# Changing a nanobody against nucleoid-associated protein A2Z34_04375

The target is the bacterial nucleoid-associated protein A2Z34_04375: MPNYGGLDMQKLMKQAQDIQKKAAEMQESLKEIVVETTSGGGMVTVKISGAEEIVDIKIDKQVIDPEDKAMLEELIIAAVNEAIKKAKKVAEKEMAKVTGGIKLPGM

The starting nanobody, numbered sequentially along its chain, is: EVQLVESGGGLVQAGESLRLSCAASGSTISDYRTGWYRQPPGKQREGVAAIFSNGVTLYAESVKGRFAISKANAKNTVYLQMNSLRPEDTAVYYCKVLIDDVSYWGQGTQVTVSS

Computed backbone of the complex, before any changes:
């Protein structure tokens, strides 16, 4: 069977371009995906986008205590760090759906 | 009038345990954040442990795994179990309840941990 490498290569490059276009579109749409984390049994809640932008923080009045600023700070750190982890996992999962698990240059 | 009375402090050696009690009157503390605070010699008062209205407990990092806060609603009392005490735990310990953004404090109980 003769191999027409030029034609096969053009088809492969078109498919790669389509995947890159879809990946770029998905990366932009990640801003609209929101995940939520909590710390302290719900005392601090953080909502974060798939683009790692924090979009909301809710803090229960019970943890707003001037005599215990450190506890509030620890709860915020815990919730934000977990939010970043979730945002990264969601972004990786959604991008893998578009790329079929193939890593693209610059992504 | 909301009143808090701490008890159970004293002098102990490092590695021993103490249980502090905070008896409340004038309000039902189960509905509010209640906590323990301490003031070490020459330092500012710091939070130690809290128990919230939903039963969640939180601790300062320095006491996690060694201290446990609990409450007995029928006795309107909050407790602090302090295990594996260290000299740096030496402080006046205060109970506080937070009611509608107003803090009510006990008079404090001295805990001294000798090496």
């Amino acid at each position: 069977m003769p191999n027409y490498g030029g034609l096969d290569m053009q088809k492969l490059m078109k498919q790669a371009q389509d995947i890159q276009k879809k990946a770029a579109e998905m990366q932009e749409s990640l801003k609209e995906i929101v995940v939520e984390t909590t710390s302290g049994g719900g005392m601090v809640t953080v909502k974060i986008s798939g683009a790692e932008e924090i979009v909301d923080i809710k803090i229960d009045k019970q943890v707003i205590d001037p005599e215990d600023k450190a506890m509030l700070e620890e709860l915020i750190i815990a919730a934000v760090n977990e939010a970043i982890k979730k945002a990264k996992k969601v972004a990786e999962k959604e991008m893998a759906k578009v790329t079929g698990g193939i890593k693209l240059p610059g992504m | 009038e909301v009143q808090l009375v701490e008890s159970g402090g004293g002098l102990v050696q490092a590695g021993e345990s103490l249980r502090l009690s905070c008896a409340a009157s004038g309000s039902t503390i189960s509905d509010y954040r209640t906590g323990w605070y301490r003031q070490p010699p020459g330092k500012q008062r710091e939070g130690v442990a809290a128990i919230f209205s939903n039963g969640v407990t939180l601790y300062a990092e320095s006491v996690k795994g060694r201290f446990a806060i609990s409450k007995a609603n029928a006795k309107n009392t909050v407790y602090l179990q302090m295990n594996s005490l260290r000299p740096e735990d030496t402080a006046v310990y205060y109970c506080k309840v937070l009611i509608d953004d107003v803090s009510y404090w006990g008079q404090g109980t001295q805990v001294t941990v000798s090496s």

All structures and binding effects here are model predictions, not experimental findings.

## L to Y at position 58

Is L to Y at position 58 expected to increase affinity for the target? Yes, an increase is expected. In the binder's CDR2 loop, L58 rests against target G40, M71 and L75. Tyrosine gives up G40, keeps the two greasy helix residues and adds a hydrogen bond to target E74. A ring with a polar tip probably suits this partly oily, partly acidic patch. This candidate becomes the current lead.

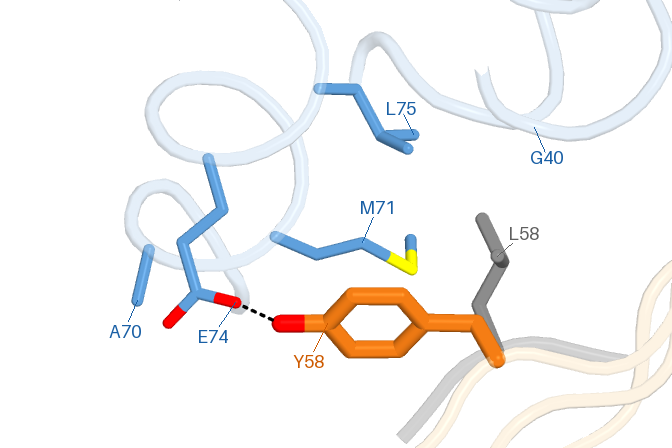
L to Y at position 58 near target M71, E74 and L75, with the old side chain gray, the new one orange and target residues blue. Only one of the repeated predictions is pictured each time, with dashes for its possible hydrogen bonds; a bond that most other predictions lack is treated as absent in the text.

## R to Y at position 33, L to E at position 98

Does predicted binding rise with R to Y at position 33 and L to E at position 98? No, it falls sharply, and no reliable binding arrangement emerges. In CDR1, R33 forms a salt bridge with target D65 and a hydrogen bond to the Q62 backbone, while L98 in CDR3 touches Q62. Removing a positive charge and adding a negative one near an acidic loop may both hurt.

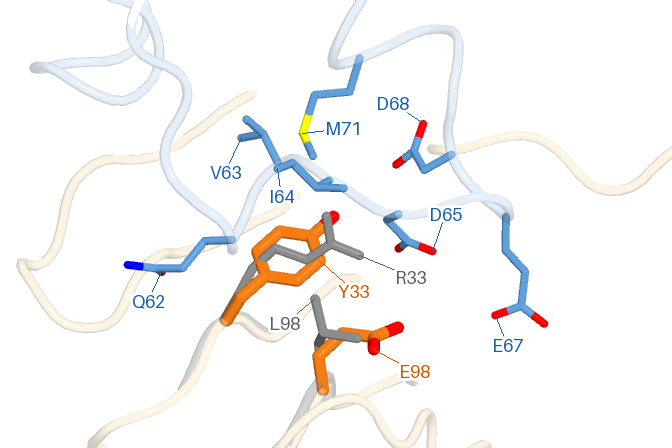
R to Y at 33 and L to E at 98, laid onto the earlier pose near target Q62 and D65.

## S to Y at position 103

Does S to Y at position 103 gain or lose predicted affinity? Neither; it is roughly conserved. The CDR3 serine hydrogen-bonds to target E67, whereas tyrosine bonds to the target's I64 backbone and leans on D65. This looks like an even trade, and the current lead keeps serine.

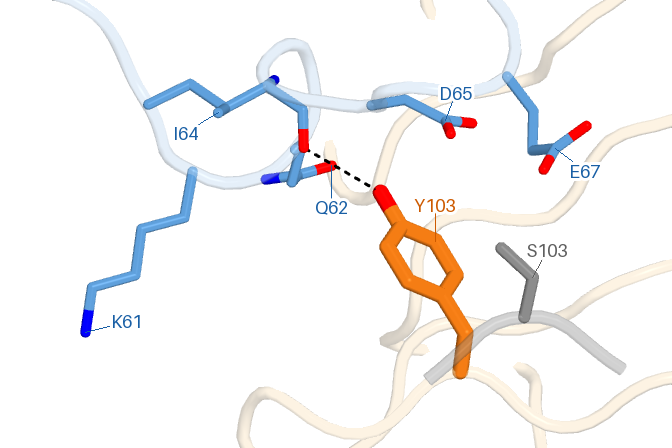
S to Y at position 103, with target I64, D65 and E67.

## Y to H at position 58

Is the candidate with Y to H at position 58 predicted to bind more or less tightly? About equally tightly. Histidine still touches target M71 and L75 and hydrogen-bonds to E74, so a smaller polar ring seems able to do the same job. Tyrosine stays.

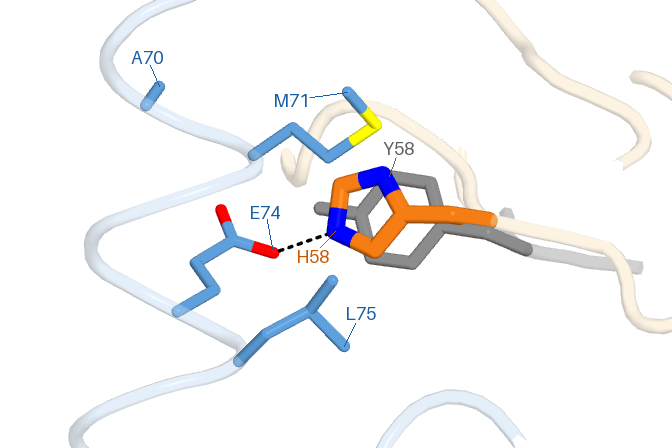
Y to H at position 58, with target M71, E74 and L75.

## N to S at position 54

Does N to S at position 54 improve computed affinity? No, it holds about steady. N54 in CDR2 only grazes target G41 and M43, and serine makes no lasting contact, so there is apparently little to lose. The change is not kept.

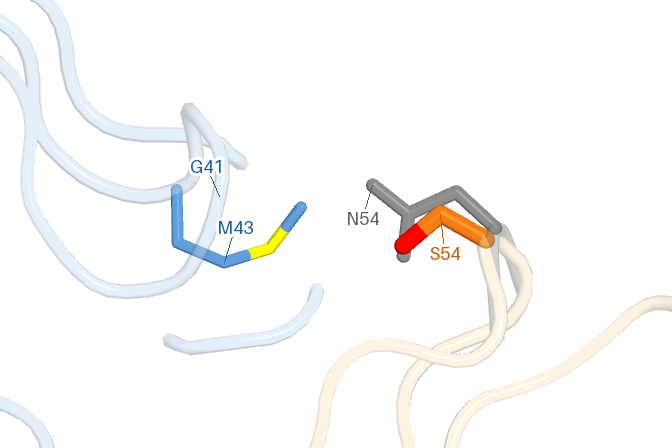
N to S at position 54, with target G41 and M43.

## Y to I at position 58, L to D at position 98

Are Y to I at position 58 and L to D at position 98 expected to increase affinity? No, a large decrease is expected, with no dependable model of the complex. Isoleucine cannot replace the hydrogen bond to target E74, and aspartate puts a negative charge where leucine meets target Q62, near acidic D65. Either could contribute.

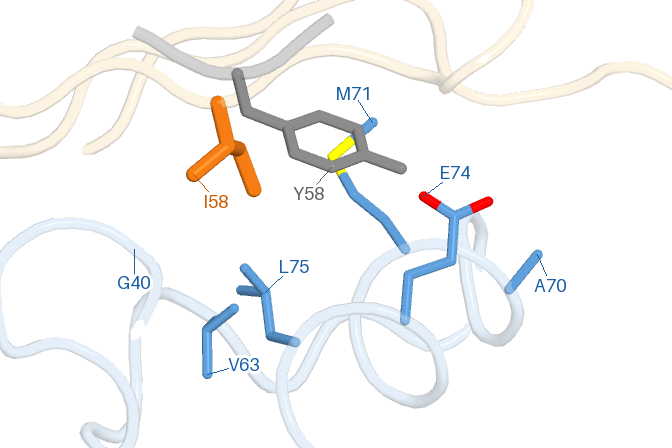
Y to I at position 58, with target M71, E74 and L75.

## S to G at position 53, S to H at position 103

Does modelled binding rise after S to G at position 53 and S to H at position 103? No, it falls. In CDR2, glycine keeps its backbone hydrogen bond to target Q62 but loses the bond from serine's side chain. H103 merely brushes target D65 and gives up the bond to E67. Binder K96 also loses its salt bridge to E67. New salt bridges elsewhere apparently fail to compensate, though neither change can be singled out.

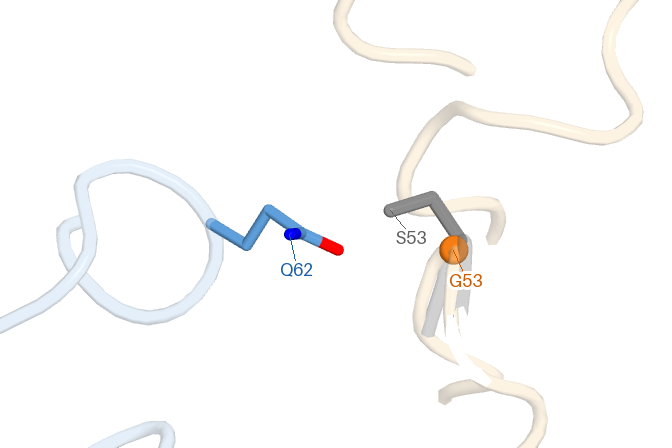
S to G at position 53, with target Q62.

## N to K at position 54, Y to I at position 58

Do N to K at position 54 and Y to I at position 58 gain or lose predicted affinity? They lose a great deal. Lysine finds no stable partner where asparagine grazes target G41 and M43. Isoleucine still meets target M71 and L75 but loses E74. That missing hydrogen bond is a plausible cost, although lysine may share the blame.

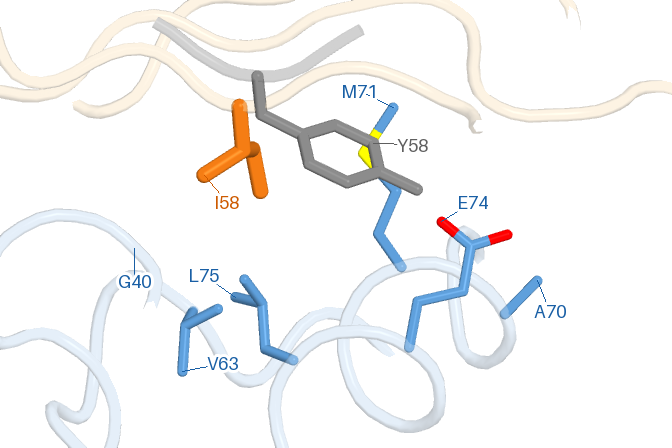
Y to I at position 58, with target G40, M71, E74 and L75.

## R to S at position 33

Is the candidate with R to S at position 33 predicted to bind more or less tightly? Far less tightly, and the model cannot place it with confidence. Arginine's long chain lies against target Q62, D65 and M71, while its charged end pairs with D65 and it bonds to the Q62 backbone. Serine is short and neutral. As a lone change, this points to R33 as an anchor.

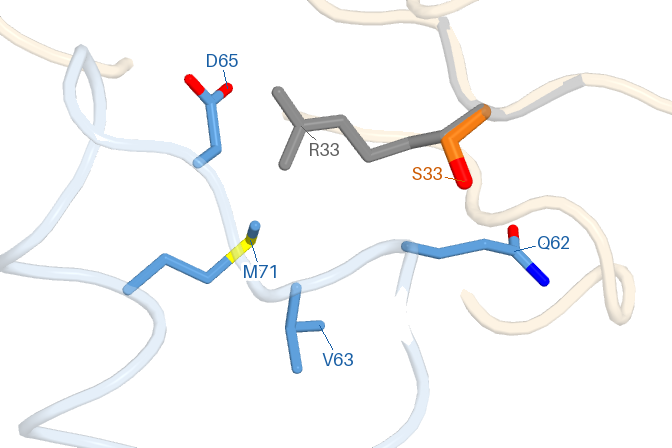
R to S at position 33, laid onto the earlier pose near target Q62, D65 and M71.

## L to F at position 98

Does L to F at position 98 improve computed affinity? Yes, it improves. Leucine reaches only target Q62, while phenylalanine spreads across Q62, I64 and D65. The broad, uncharged ring probably helps by covering more of this loop, even though binder W105 loses some contact with target E67. This candidate, carrying Y58 and F98, becomes the current lead.

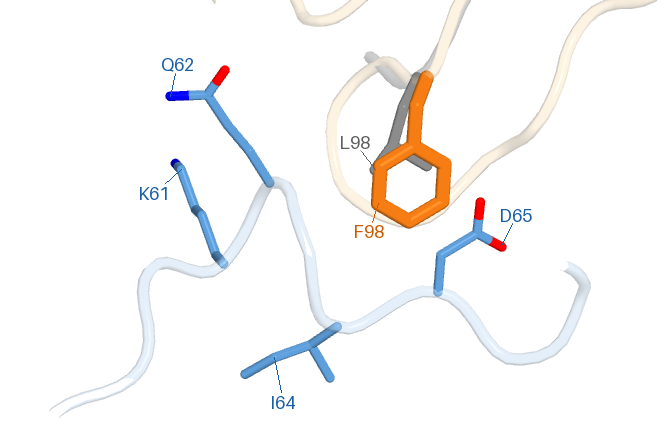
L to F at position 98, with target Q62, I64 and D65.

## Y to V at position 58

Is Y to V at position 58 expected to increase affinity? No, a decrease is expected. Valine keeps target M71 but neither touches E74 nor bonds to it. Tyrosine and histidine both make that bond, while leucine, isoleucine and valine cannot, which suggests that this position rewards a hydrogen bond donor. Y58 stays.

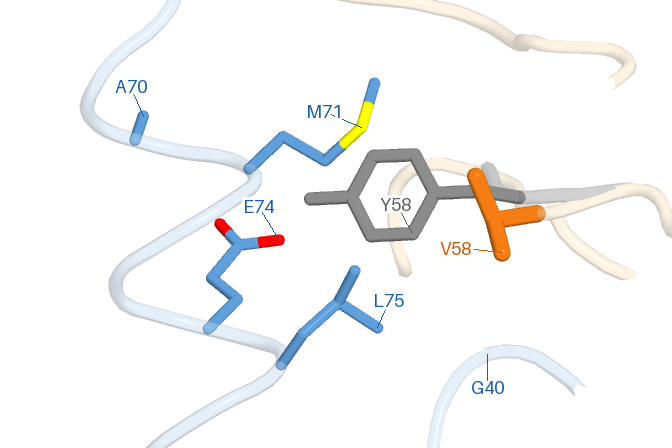
Y to V at position 58, with target M71 and E74.

## F to K at position 52, Y to V at position 58

Does predicted binding rise with F to K at position 52 and Y to V at position 58? No, it falls steeply, leaving no trustworthy binding geometry. F52 in CDR2 nestles among target M43, Q62, V63 and M71, a mostly nonpolar patch ill suited to a charge. Valine at 58 alone costs less, so lysine probably adds to the damage.

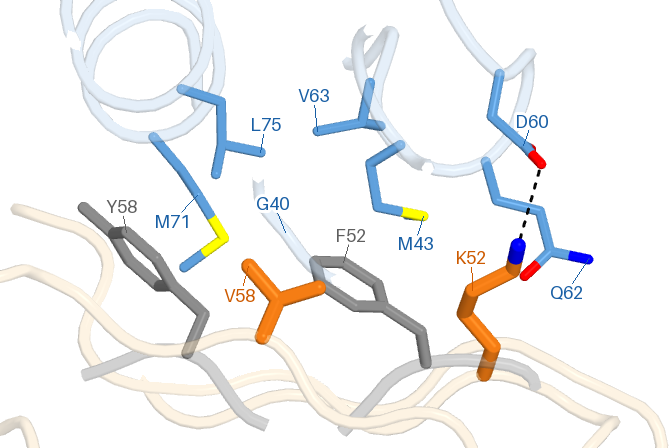
F to K at 52 and Y to V at 58, with target M43, V63 and M71.

## F to V at position 52

Does F to V at position 52 gain or lose predicted affinity? It loses heavily. Valine retains target M43 and Q62 but no longer reaches V63 or M71. Binder V56 also loses target G41, and F98 loses Q62. Being hydrophobic seems insufficient here without the ring's size.

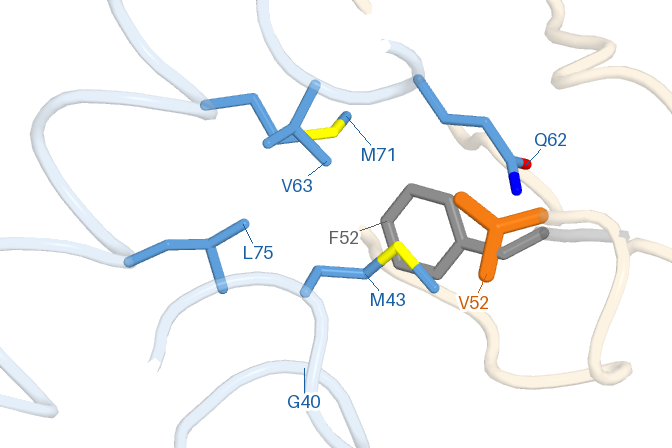
F to V at position 52, with target M43, Q62, V63 and M71.

## F to A at position 52

Is the candidate with F to A at position 52 predicted to bind more or less tightly? Much less tightly, with no convincing docked structure. A methyl group can hardly span the patch from target M43 to M71, which supports the idea that this site needs bulk. F52 remains.

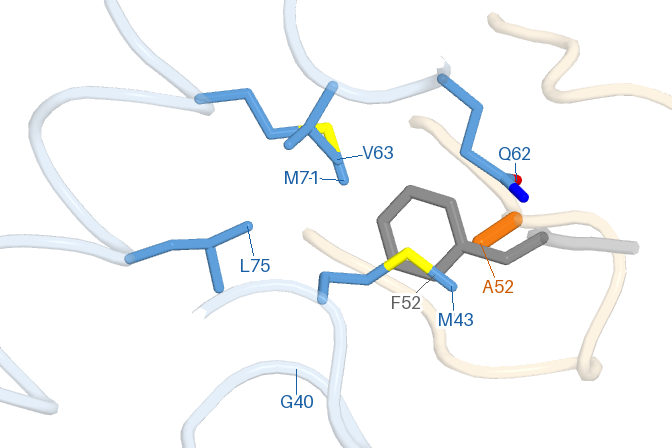
F to A at position 52, with target M43, V63 and M71.

## V to G at position 56, I to K at position 99

Do V to G at position 56 and I to K at position 99 improve computed affinity? Yes, it improves. V56 in CDR2 sits against target G40 and G41, which glycine only skims, and binder F52 now reaches G40. Neither residue at 99, in CDR3, holds a steady contact. Glycine might make room for F52, and lysine might suit the acidic site from a distance, but the contacts do not settle which matters. Both changes enter the current lead.

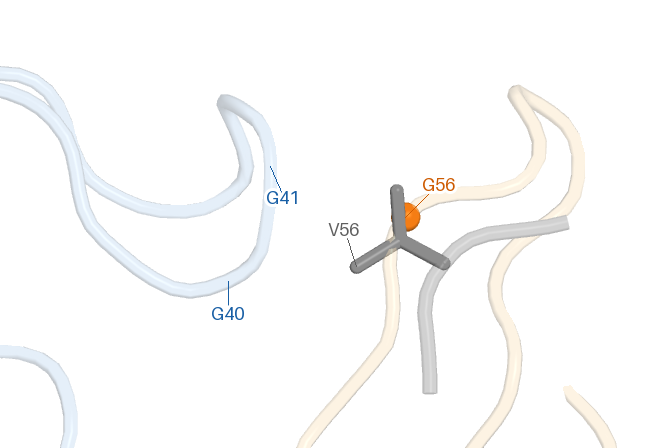
V to G at position 56, with target G40 and G41.

## R to N at position 33, K to E at position 96

Are R to N at position 33 and K to E at position 96 expected to increase affinity? No, a large decrease is expected. R33 and CDR3's K96 both form salt bridges with target D65, and this candidate neutralizes one charge and reverses the other. The binder moves to a different site, where N33 bonds to target Q20 and the M13 backbone, and E96 grazes Q10 and M13. Lost charge pairing likely explains the move.

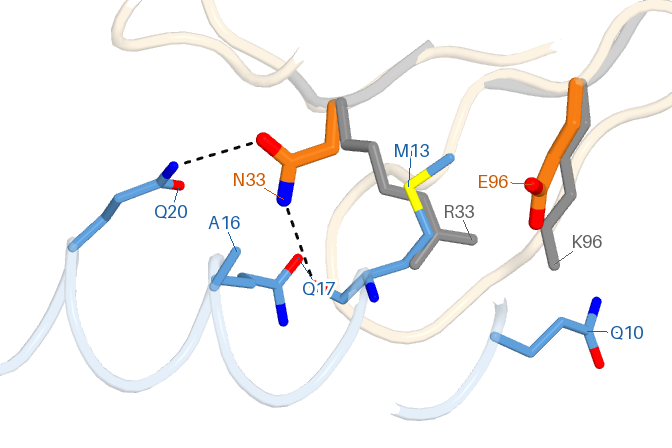
R to N at 33 and K to E at 96, with the old binder laid onto the new pose near target Q10, M13 and Q20.

## R to N at position 33, F to R at position 52

Does modelled binding rise after R to N at position 33 and F to R at position 52? No, it drops sharply, and the binder's placement is uncertain. Asparagine cannot form the salt bridge to target D65, and arginine brings charge to the greasy patch around target M43, V63 and M71. Both positions are sensitive on their own, so both changes may contribute.

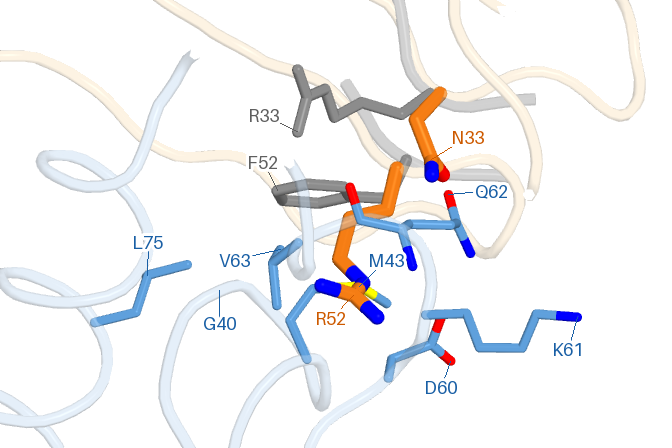
R to N at 33 and F to R at 52, laid onto the earlier pose near target M43, Q62 and V63.

## K to D at position 96, F to S at position 98

Do K to D at position 96 and F to S at position 98 gain or lose predicted affinity? They lose substantially. Neither new residue keeps a stable contact. The salt bridge to target D65 goes, as do the ring's contacts with Q62, I64 and D65, and binder S103 loses its bond to target E67. Charge repulsion and lost packing are both plausible causes.

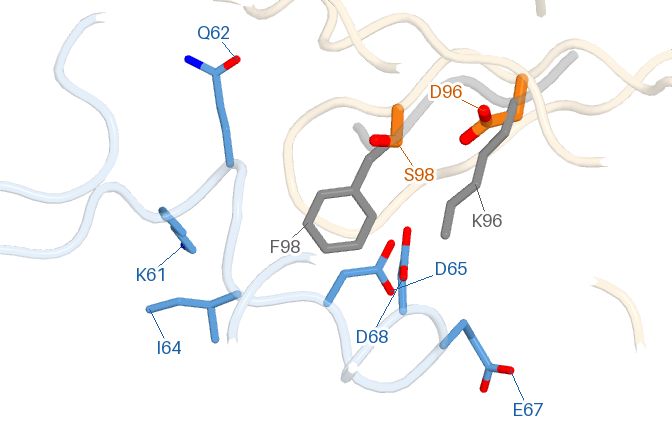
K to D at 96 and F to S at 98, with target Q62, I64, D65 and E67.

## What this target wants from a binder

The best design carries V to G at position 56, L to Y at position 58, L to F at position 98 and I to K at position 99. It is predicted to bind far better than the starting nanobody, with moderate confidence in the modelled interface.

Its sequence is: EVQLVESGGGLVQAGESLRLSCAASGSTISDYRTGWYRQPPGKQREGVAAIFSNGGTYYAESVKGRFAISKANAKNTVYLQMNSLRPEDTAVYYCKVFKDDVSYWGQGTQVTVSS

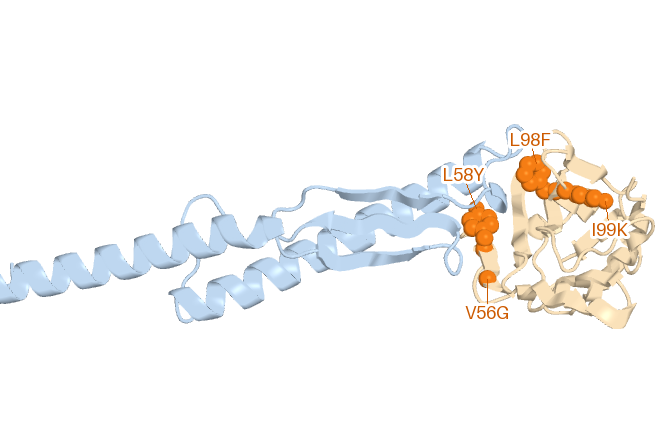
The whole final complex, with the target pale blue, the binder pale orange and side chains that differ from the start as orange spheres.

The predictions favor positive charge facing target D65, supplied by binder R33 and K96, although K96 is only tested alongside other changes. They favor a large nonpolar ring at binder position 52, against target M43, V63 and M71, and another at 98, along target Q62, I64 and D65. At 58 they favor tyrosine or histidine, which can lie against target M71 and L75 while hydrogen-bonding to E74.

Around these, binder S53 bonds to target Q62, S103 to E67, and framework residue Y37 to D68. Serine is tolerated at 54 and tyrosine at 103, while G56 and K99 are favored as a pair.

The predictions argue against replacing R33, shrinking F52 or putting a purely aliphatic side chain at 58. Charge at 52 and acidic residues at 96 or 98 also look best avoided, though that evidence comes only from combined changes.